Fitting an antibody Fv to a DUF3168 protein

How do you grip a surface that offers so little to hold? This site on a DUF3168 domain-containing protein from Hyphomicrobiales is mostly helical and rich in alanine, with a short loop and a few charges. Small side chains leave backbone accessible, but provide little hydrophobic area to bury.

Target: MTPSYDLQLQMRALLAGDATVTALVPAANIFDRHKSPEVFPKIVLGEHQEVGDDLTFDRNTTRVFSTLHVFTRDLGLGTANKIAGAVRKALVGKIMGYVDFRFESVHFQRDPDGETGHAILSFEALFWEPAE

Starting Fv: VH: DVQLQESGPSLVKPSQTLSLTCSVTGDPDSVEVWSWIRKFPGNRLEYMGYVLDDDTPYYNPSLKSRISITRDTSKNQYYLDLNSVTTEDTATYYCANDNLDYWGQGTLVTVSA VL: DIVLTQSPATLSVTPGNSVSLSCRASQSILIDLHWYQQKSHESPRLLIKFANQLESGIPSRFSGSGSGTDFTLSINSVETEDFGMYFCQQSYDRPYTFGGGTKLEIK

Predicted structure:
Amino acid sequence: MTPSYDLQLQMRALLAGDATVTALVPAANIFDRHKSPEVFPKIVLGEHQEVGDDLTFDRNTTRVFSTLHVFTRDLGLGTANKIAGAVRKALVGKIMGYVDFRFESVHFQRDPDGETGHAILSFEALFWEPAE
Amino acid sequence: DVQLQESGPSLVKPSQTLSLTCSVTGDPDSVEVWSWIRKFPGNRLEYMGYVLDDDTPYYNPSLKSRISITRDTSKNQYYLDLNSVTTEDTATYYCANDNLDYWGQGTLVTVSA
Amino acid sequence: DIVLTQSPATLSVTPGNSVSLSCRASQSILIDLHWYQQKSHESPRLLIKFANQLESGIPSRFSGSGSGTDFTLSINSVETEDFGMYFCQQSYDRPYTFGGGTKLEIK
Repeated sequence: MTPSYDLQLQMRALLAGDATVTALVPAANIFDRHKSPEVFPKIVLGEHQEVGDDLTFDRNTTRVFSTLHVFTRDLGLGTANKIAGAVRKALVGKIMGYVDFRFESVHFQRDPDGETGHAILSFEALFWEPAE
Repeated sequence: DVQLQESGPSLVKPSQTLSLTCSVTGDPDSVEVWSWIRKFPGNRLEYMGYVLDDDTPYYNPSLKSRISITRDTSKNQYYLDLNSVTTEDTATYYCANDNLDYWGQGTLVTVSA
Repeated sequence: DIVLTQSPATLSVTPGNSVSLSCRASQSILIDLHWYQQKSHESPRLLIKFANQLESGIPSRFSGSGSGTDFTLSINSVETEDFGMYFCQQSYDRPYTFGGGTKLEIK
């Protein structure tokens, strides 16, 4: 199992197991693919990018960059903001098997259709591979 | 740890409103979703609904026009009101926390003329 | 609503033997299925969450398996304290629903 796939599985489990998240977004509306059903509100687990960390001497560490998308159809961005907050609380400090997992940023926007609220959350994790 | 306890009448007449209270002790701040569940004779369980910390409710569509779930944070209590009851609402009523891992002891409510 | 069908309705077993209880969902619920035990005059007690995660304080003779639509609760070497009702519950979509239950009784 790759670090990125393991991270995706953990993220889904933590979100589906968090009562505040699932009260705002049903577990059925948490998707792990870029093509997701037209239901709102929803969470889409985005792509993961693994990058070697040149800052360590032994080069046995990998940074994993992950995005998560929240989509809403209410007026304004209040619901997207509320869901983003719940998602951060459910994930930060809960991911296992990584040296460091942290929230990097959130960006709120309204998509070009004028109807979809959108939060883009970015996370970074440091994965340390034990010596072979 | 959190403890929950239901209280209210054990007998309600048809067409009246069933009102129950759930009191939360131990660690009430650890509960963010406040749920009601009922168990009918014959062991059928029904999730009735919840209320969030911001007073946003969710109600099972089967009950939506009759049910109200509210809370009083200053008393660490939350409430179930079920309007226009019939004998089919006879059940044991439970309150429970976020993920249904802590339940009250249950209170039997009989609806009878 | 997602319907959970539990079978058998009643299961008679001699203590020391092992049993399996079935829960089938009317649609895929991934792993969002939980198992509860309820003894006479008690509240439900969570045993297994998310199909196979044993809740803290629950004896290791309990285990869960399955995903999608078919789920199993297994009790290895049943003890006399294990008799009672067992319910499955899904948290995949609202309203959350419970199975009809399996009664585990002494043979």

All structures and outcomes here come from computation, with nothing measured at the bench. H: and L: mark heavy- and light-chain residues, numbered sequentially along each chain, and unprefixed residues belong to the target. Each variant is built on the best design so far, the incumbent, and compared with it.

L:Y92V gives a large predicted loss. The tyrosine in CDR-L3 rests against loop residues A27 and A28 and pairs with them through backbone hydrogen bonds. With valine, the Fv cannot be placed reliably. A short, beta-branched side chain may both cover less surface and disturb that backbone pairing.

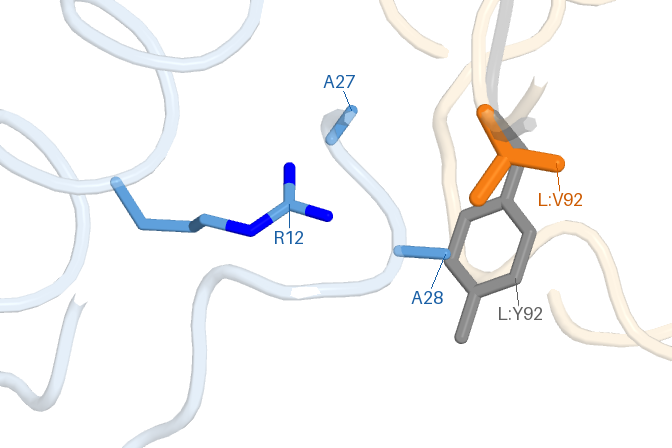
L:Y92V near R12, A27 and A28, with the old side chain gray, the new one orange and target residues blue. Dashes in these pictures mark polar contacts in a single prediction; a bond that most other predictions lack is treated as absent in the text.

H:V33Y/L:D32I also brings a large predicted loss, with no dependable binding mode. H:V33 in CDR-H1 sits against A19, where tyrosine may be too bulky, while isoleucine cannot make the salt bridge from L:D32 to R12. Either swap could be responsible.

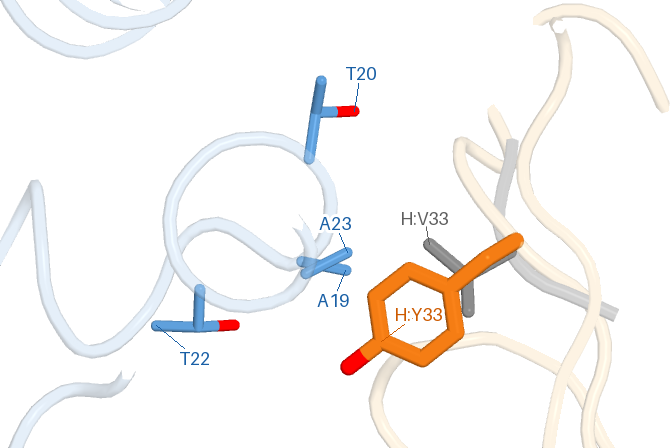
H:V33Y laid onto the incumbent's pose, with A19, T20, T22 and A23.

With H:L52W, the predicted loss is again large. The CDR-H2 leucine touches A23, and tryptophan leaves the complex uncertain. The rigid indole is probably too big to fit against this helix.

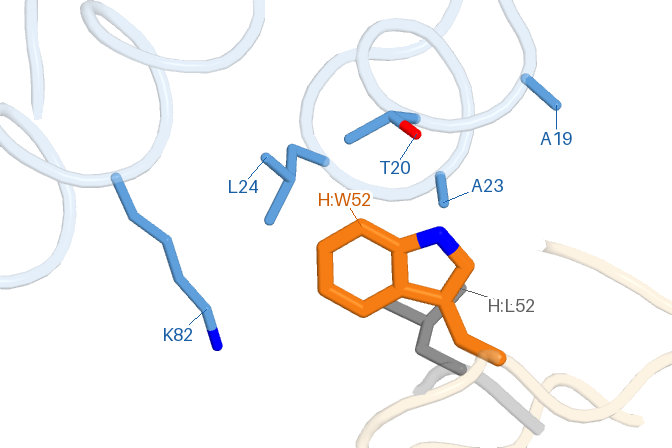
H:L52W beside A19, T20, A23, L24 and K82.

H:P57K/L:D32F/L:D93N produces a large predicted loss and no trustworthy pose. H:P57 has no steady target contact, though it may shape CDR-H2. L:D93 lies against A28, and L:D32 supplies the charge that pairs with R12. Losing that pair is a plausible cause, but the swaps cannot be separated.

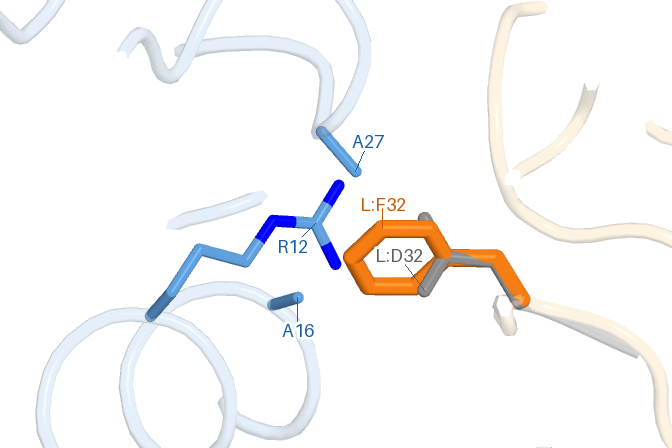
L:D32F superposed on the incumbent's pose, near R12, A16 and A27.

For H:N99K/L:L30W/L:Y92T, the result is a large predicted loss, and the docking is unresolved. H:N99 only grazes G17 and A19, as L:L30 does R12, and both are replaced by longer side chains. Threonine at L:92 is beta-branched like valine, so it may repeat that problem at the loop.

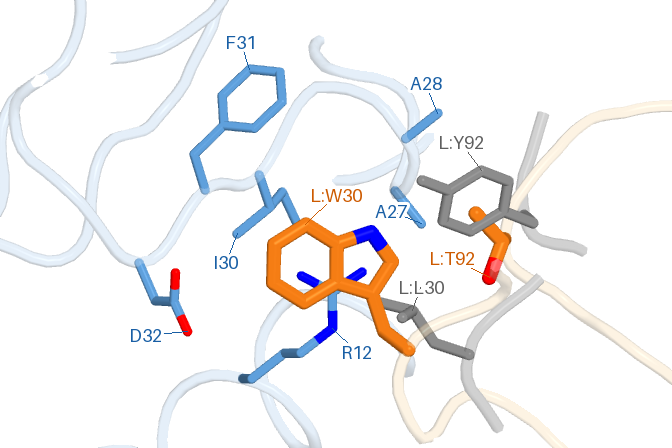
L:Y92T and L:L30W with the target's R12, A27, A28, I30, F31 and D32.

H:Y50F/H:L52M/L:D93V yields a predicted gain and becomes the incumbent. Phenylalanine at H:50 stays against A23 but gives up the hydrogen bond to its backbone. Methionine at H:52 keeps the A23 contact and reaches L24, while valine at L:93 makes only glancing contact with A28. The flexible methionine's added reach is an attractive explanation, although it is not tested alone.

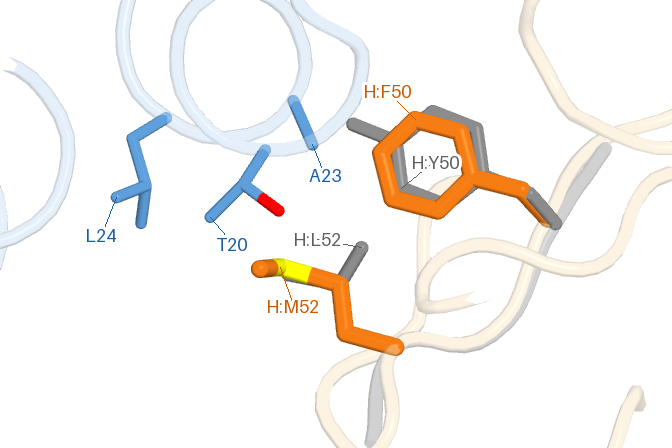
H:L52M and H:Y50F next to T20, A23 and L24.

H:V33H/L:S91W leads to a large predicted loss. Valine fits against A19, and the small serine in CDR-L3 just brushes A27. With rings at both positions, no convincing complex emerges, perhaps because one or both crowd the interface.

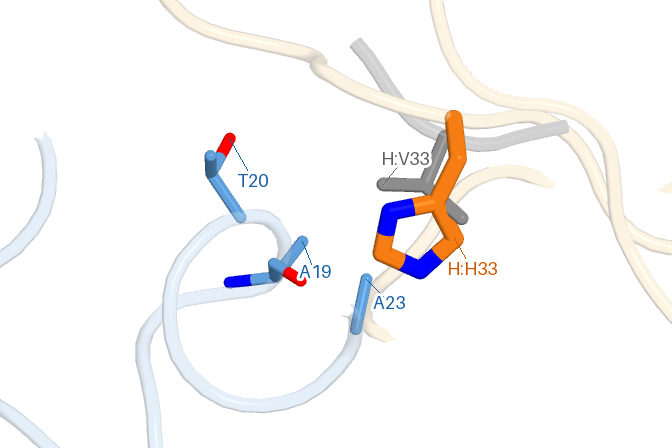
H:V33H placed on the incumbent's pose, with A19, T20 and A23.

L:D32S/L:F50L/L:V93A comes out as a large predicted loss, its orientation on the target undetermined. Serine removes the charge facing R12, leucine replaces the CDR-L2 ring lying over A16 and G17, and alanine trims a marginal contact with A28. Since glycine has no side chain, a flat ring may suit that stretch of helix particularly well.

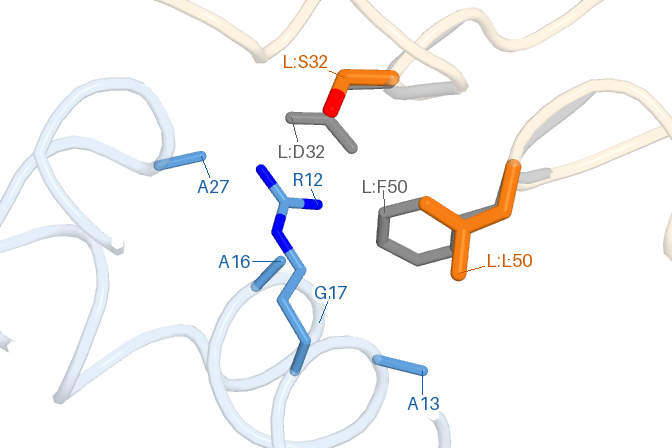
L:D32S and L:F50L overlaid on the incumbent's pose, near R12, A13, A16, G17 and A27.

A large predicted loss follows H:E32D/H:F50L/L:D32G, again without a reliable pose. In the incumbent, H:E32 hydrogen-bonds to T20 and forms a salt bridge with K89, and the shorter aspartate may fall short of them. The ring on A23 also goes, as does the partner of R12. Every replacement of L:D32 so far accompanies a large loss, though always alongside other swaps.

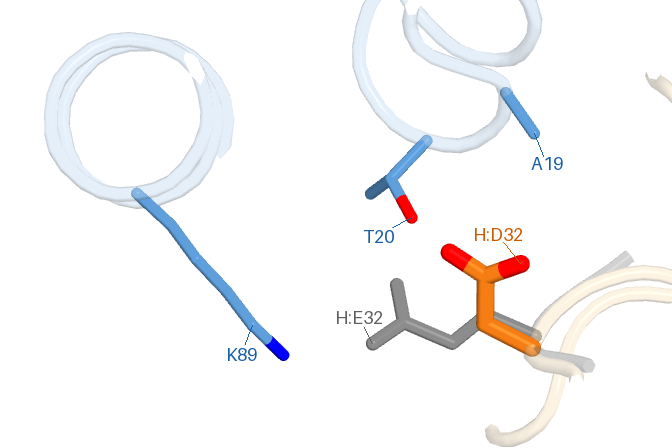
H:E32D mapped onto the incumbent's pose, with A19, T20 and K89.

L:V93N delivers a predicted gain and is carried forward. Valine hardly reaches A28, whereas asparagine settles against it. This single swap suggests that a small, neutral, polar side chain suits the edge of the loop. It also makes asparagine a less likely culprit in H:P57K/L:D32F/L:D93N.

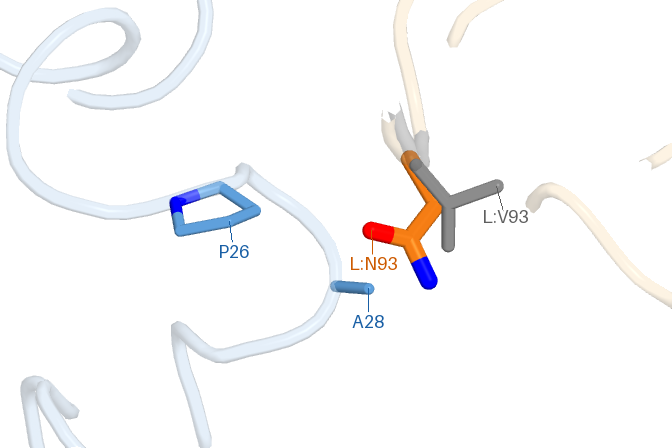
L:V93N beside P26 and A28.

H:W34L/H:F50Y registers a predicted gain, and both swaps join the incumbent. The returning hydroxyl at H:50 restores the hydrogen bond to the A23 backbone while the ring stays in contact. Neither tryptophan nor leucine at H:34 steadily touches the target, so any effect there is presumably indirect. The hydrogen bond is the visible improvement, but the pair shares the credit.

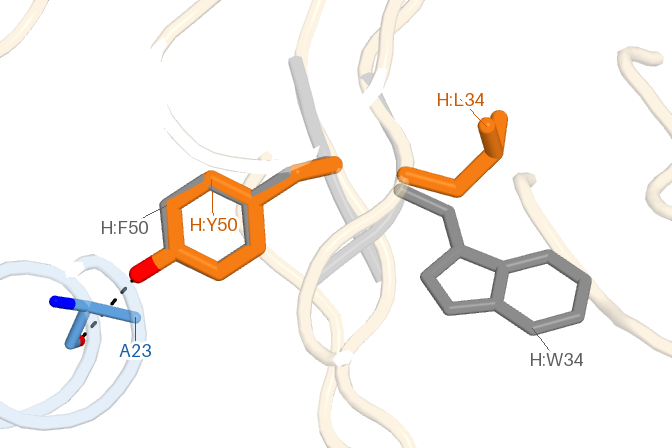
H:F50Y and H:W34L, shown with A23.

H:T56I/L:S91L amounts to a predicted loss. Isoleucine at H:56 turns a faint contact with K82 into closer packing, and leucine at L:91 only skims A27, as serine did. The contacts do not explain the loss, though a hydrophobic group may be a poor neighbor for a charged lysine.

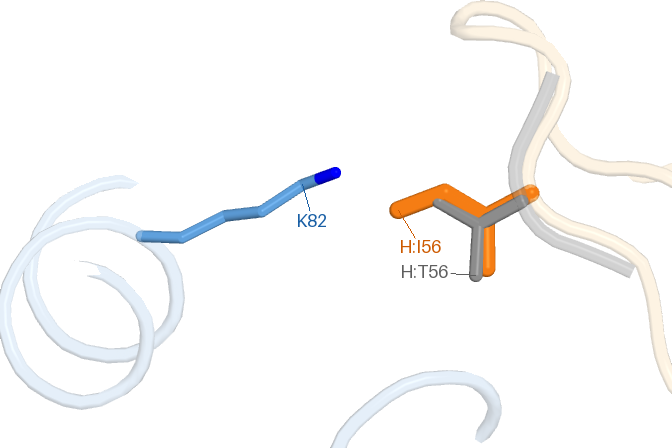
H:T56I next to K82.

H:E32N/L:Y96N leaves the prediction essentially unchanged, so the incumbent stays. Asparagine at H:32 gives up the T20 hydrogen bond and K89 salt bridge, but also removes a negative charge close to D18. L:96 loses its slight touch on T22, while L:R94 gains contact with P26. These effects may roughly cancel.

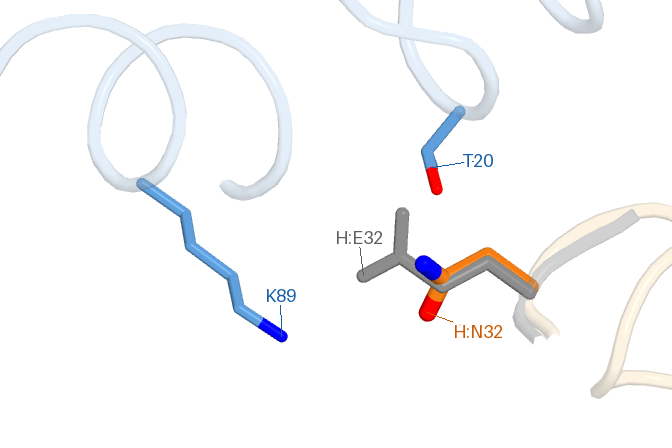
H:E32N with T20 and K89.

L:Y92Q results in a predicted loss. Glutamine keeps the packing and backbone pairing at A28 and adds another hydrogen bond to that backbone, but loses both interactions with A27. It fares better than valine did in the starting design, yet covering both alanines seems to matter more than an extra polar contact.

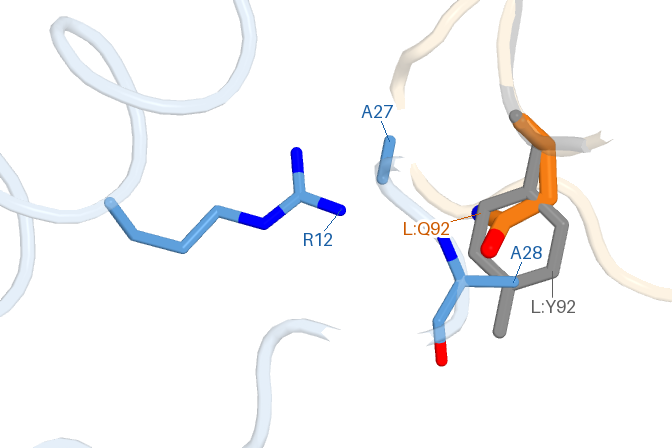
L:Y92Q near R12, A27 and A28.

H:M52F/L:F50T shows a large predicted loss. Phenylalanine at H:52 keeps the contacts that methionine now makes with T20, A23 and L24, and adds K82. Threonine at L:50 loses A16 and scarcely meets G17. Elsewhere, H:D98 leaves A19, H:N99 loses its hydrogen bond to the G17 backbone, and H:E32 is no longer close to D18. Removing the light-chain ring may loosen neighboring CDR-H3, although the new heavy-chain ring could also shift the fit.

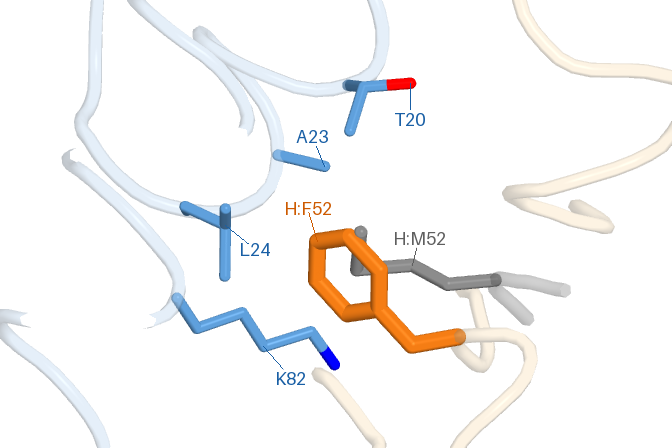
H:M52F beside T20, A23, L24 and K82.

The best design overall carries H:W34L/H:L52M/L:D93N, with H:Y50 restored. It has a confidently modelled interface and represents a large predicted gain over the start.

Final Fv: VH: DVQLQESGPSLVKPSQTLSLTCSVTGDPDSVEVLSWIRKFPGNRLEYMGYVMDDDTPYYNPSLKSRISITRDTSKNQYYLDLNSVTTEDTATYYCANDNLDYWGQGTLVTVSA VL: DIVLTQSPATLSVTPGNSVSLSCRASQSILIDLHWYQQKSHESPRLLIKFANQLESGIPSRFSGSGSGTDFTLSINSVETEDFGMYFCQQSYNRPYTFGGGTKLEIK

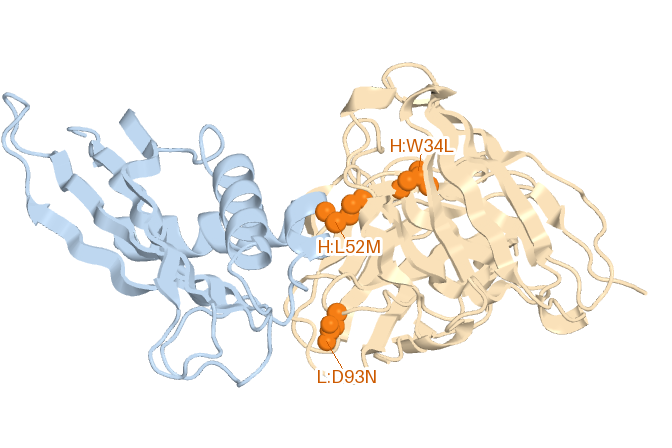
The final complex, with the target pale blue, the binder pale orange and side chains that differ from the start as orange spheres.

The predictions favor a close fit over the target's small residues, with hydrogen bonds to its accessible backbone. At the loop, that means tyrosine at L:92 across A27 and A28, and asparagine at L:93. Along the helix, they favor L:F50 over A16 and G17, compact H:V33 against A19, and flexible H:M52 across T20, A23 and L24. H:Y50 and L:R94 hydrogen-bond to the A23 backbone, while H:D98 and H:N99 cover A19, the asparagine also bonding to the G17 backbone.

Among the charges, keep the aspartate at L:32 opposite R12. H:D54 pairs with K82 but is never varied, and H:E32 appears more negotiable, perhaps because D18 offsets the benefit of K89. The clearest things to avoid are tryptophan at H:52 and giving up the ring at L:92. Rings at H:33, bulk at L:91, smaller residues at L:50 and neutralizing L:32 also look unfavorable, although that evidence comes only from combined swaps.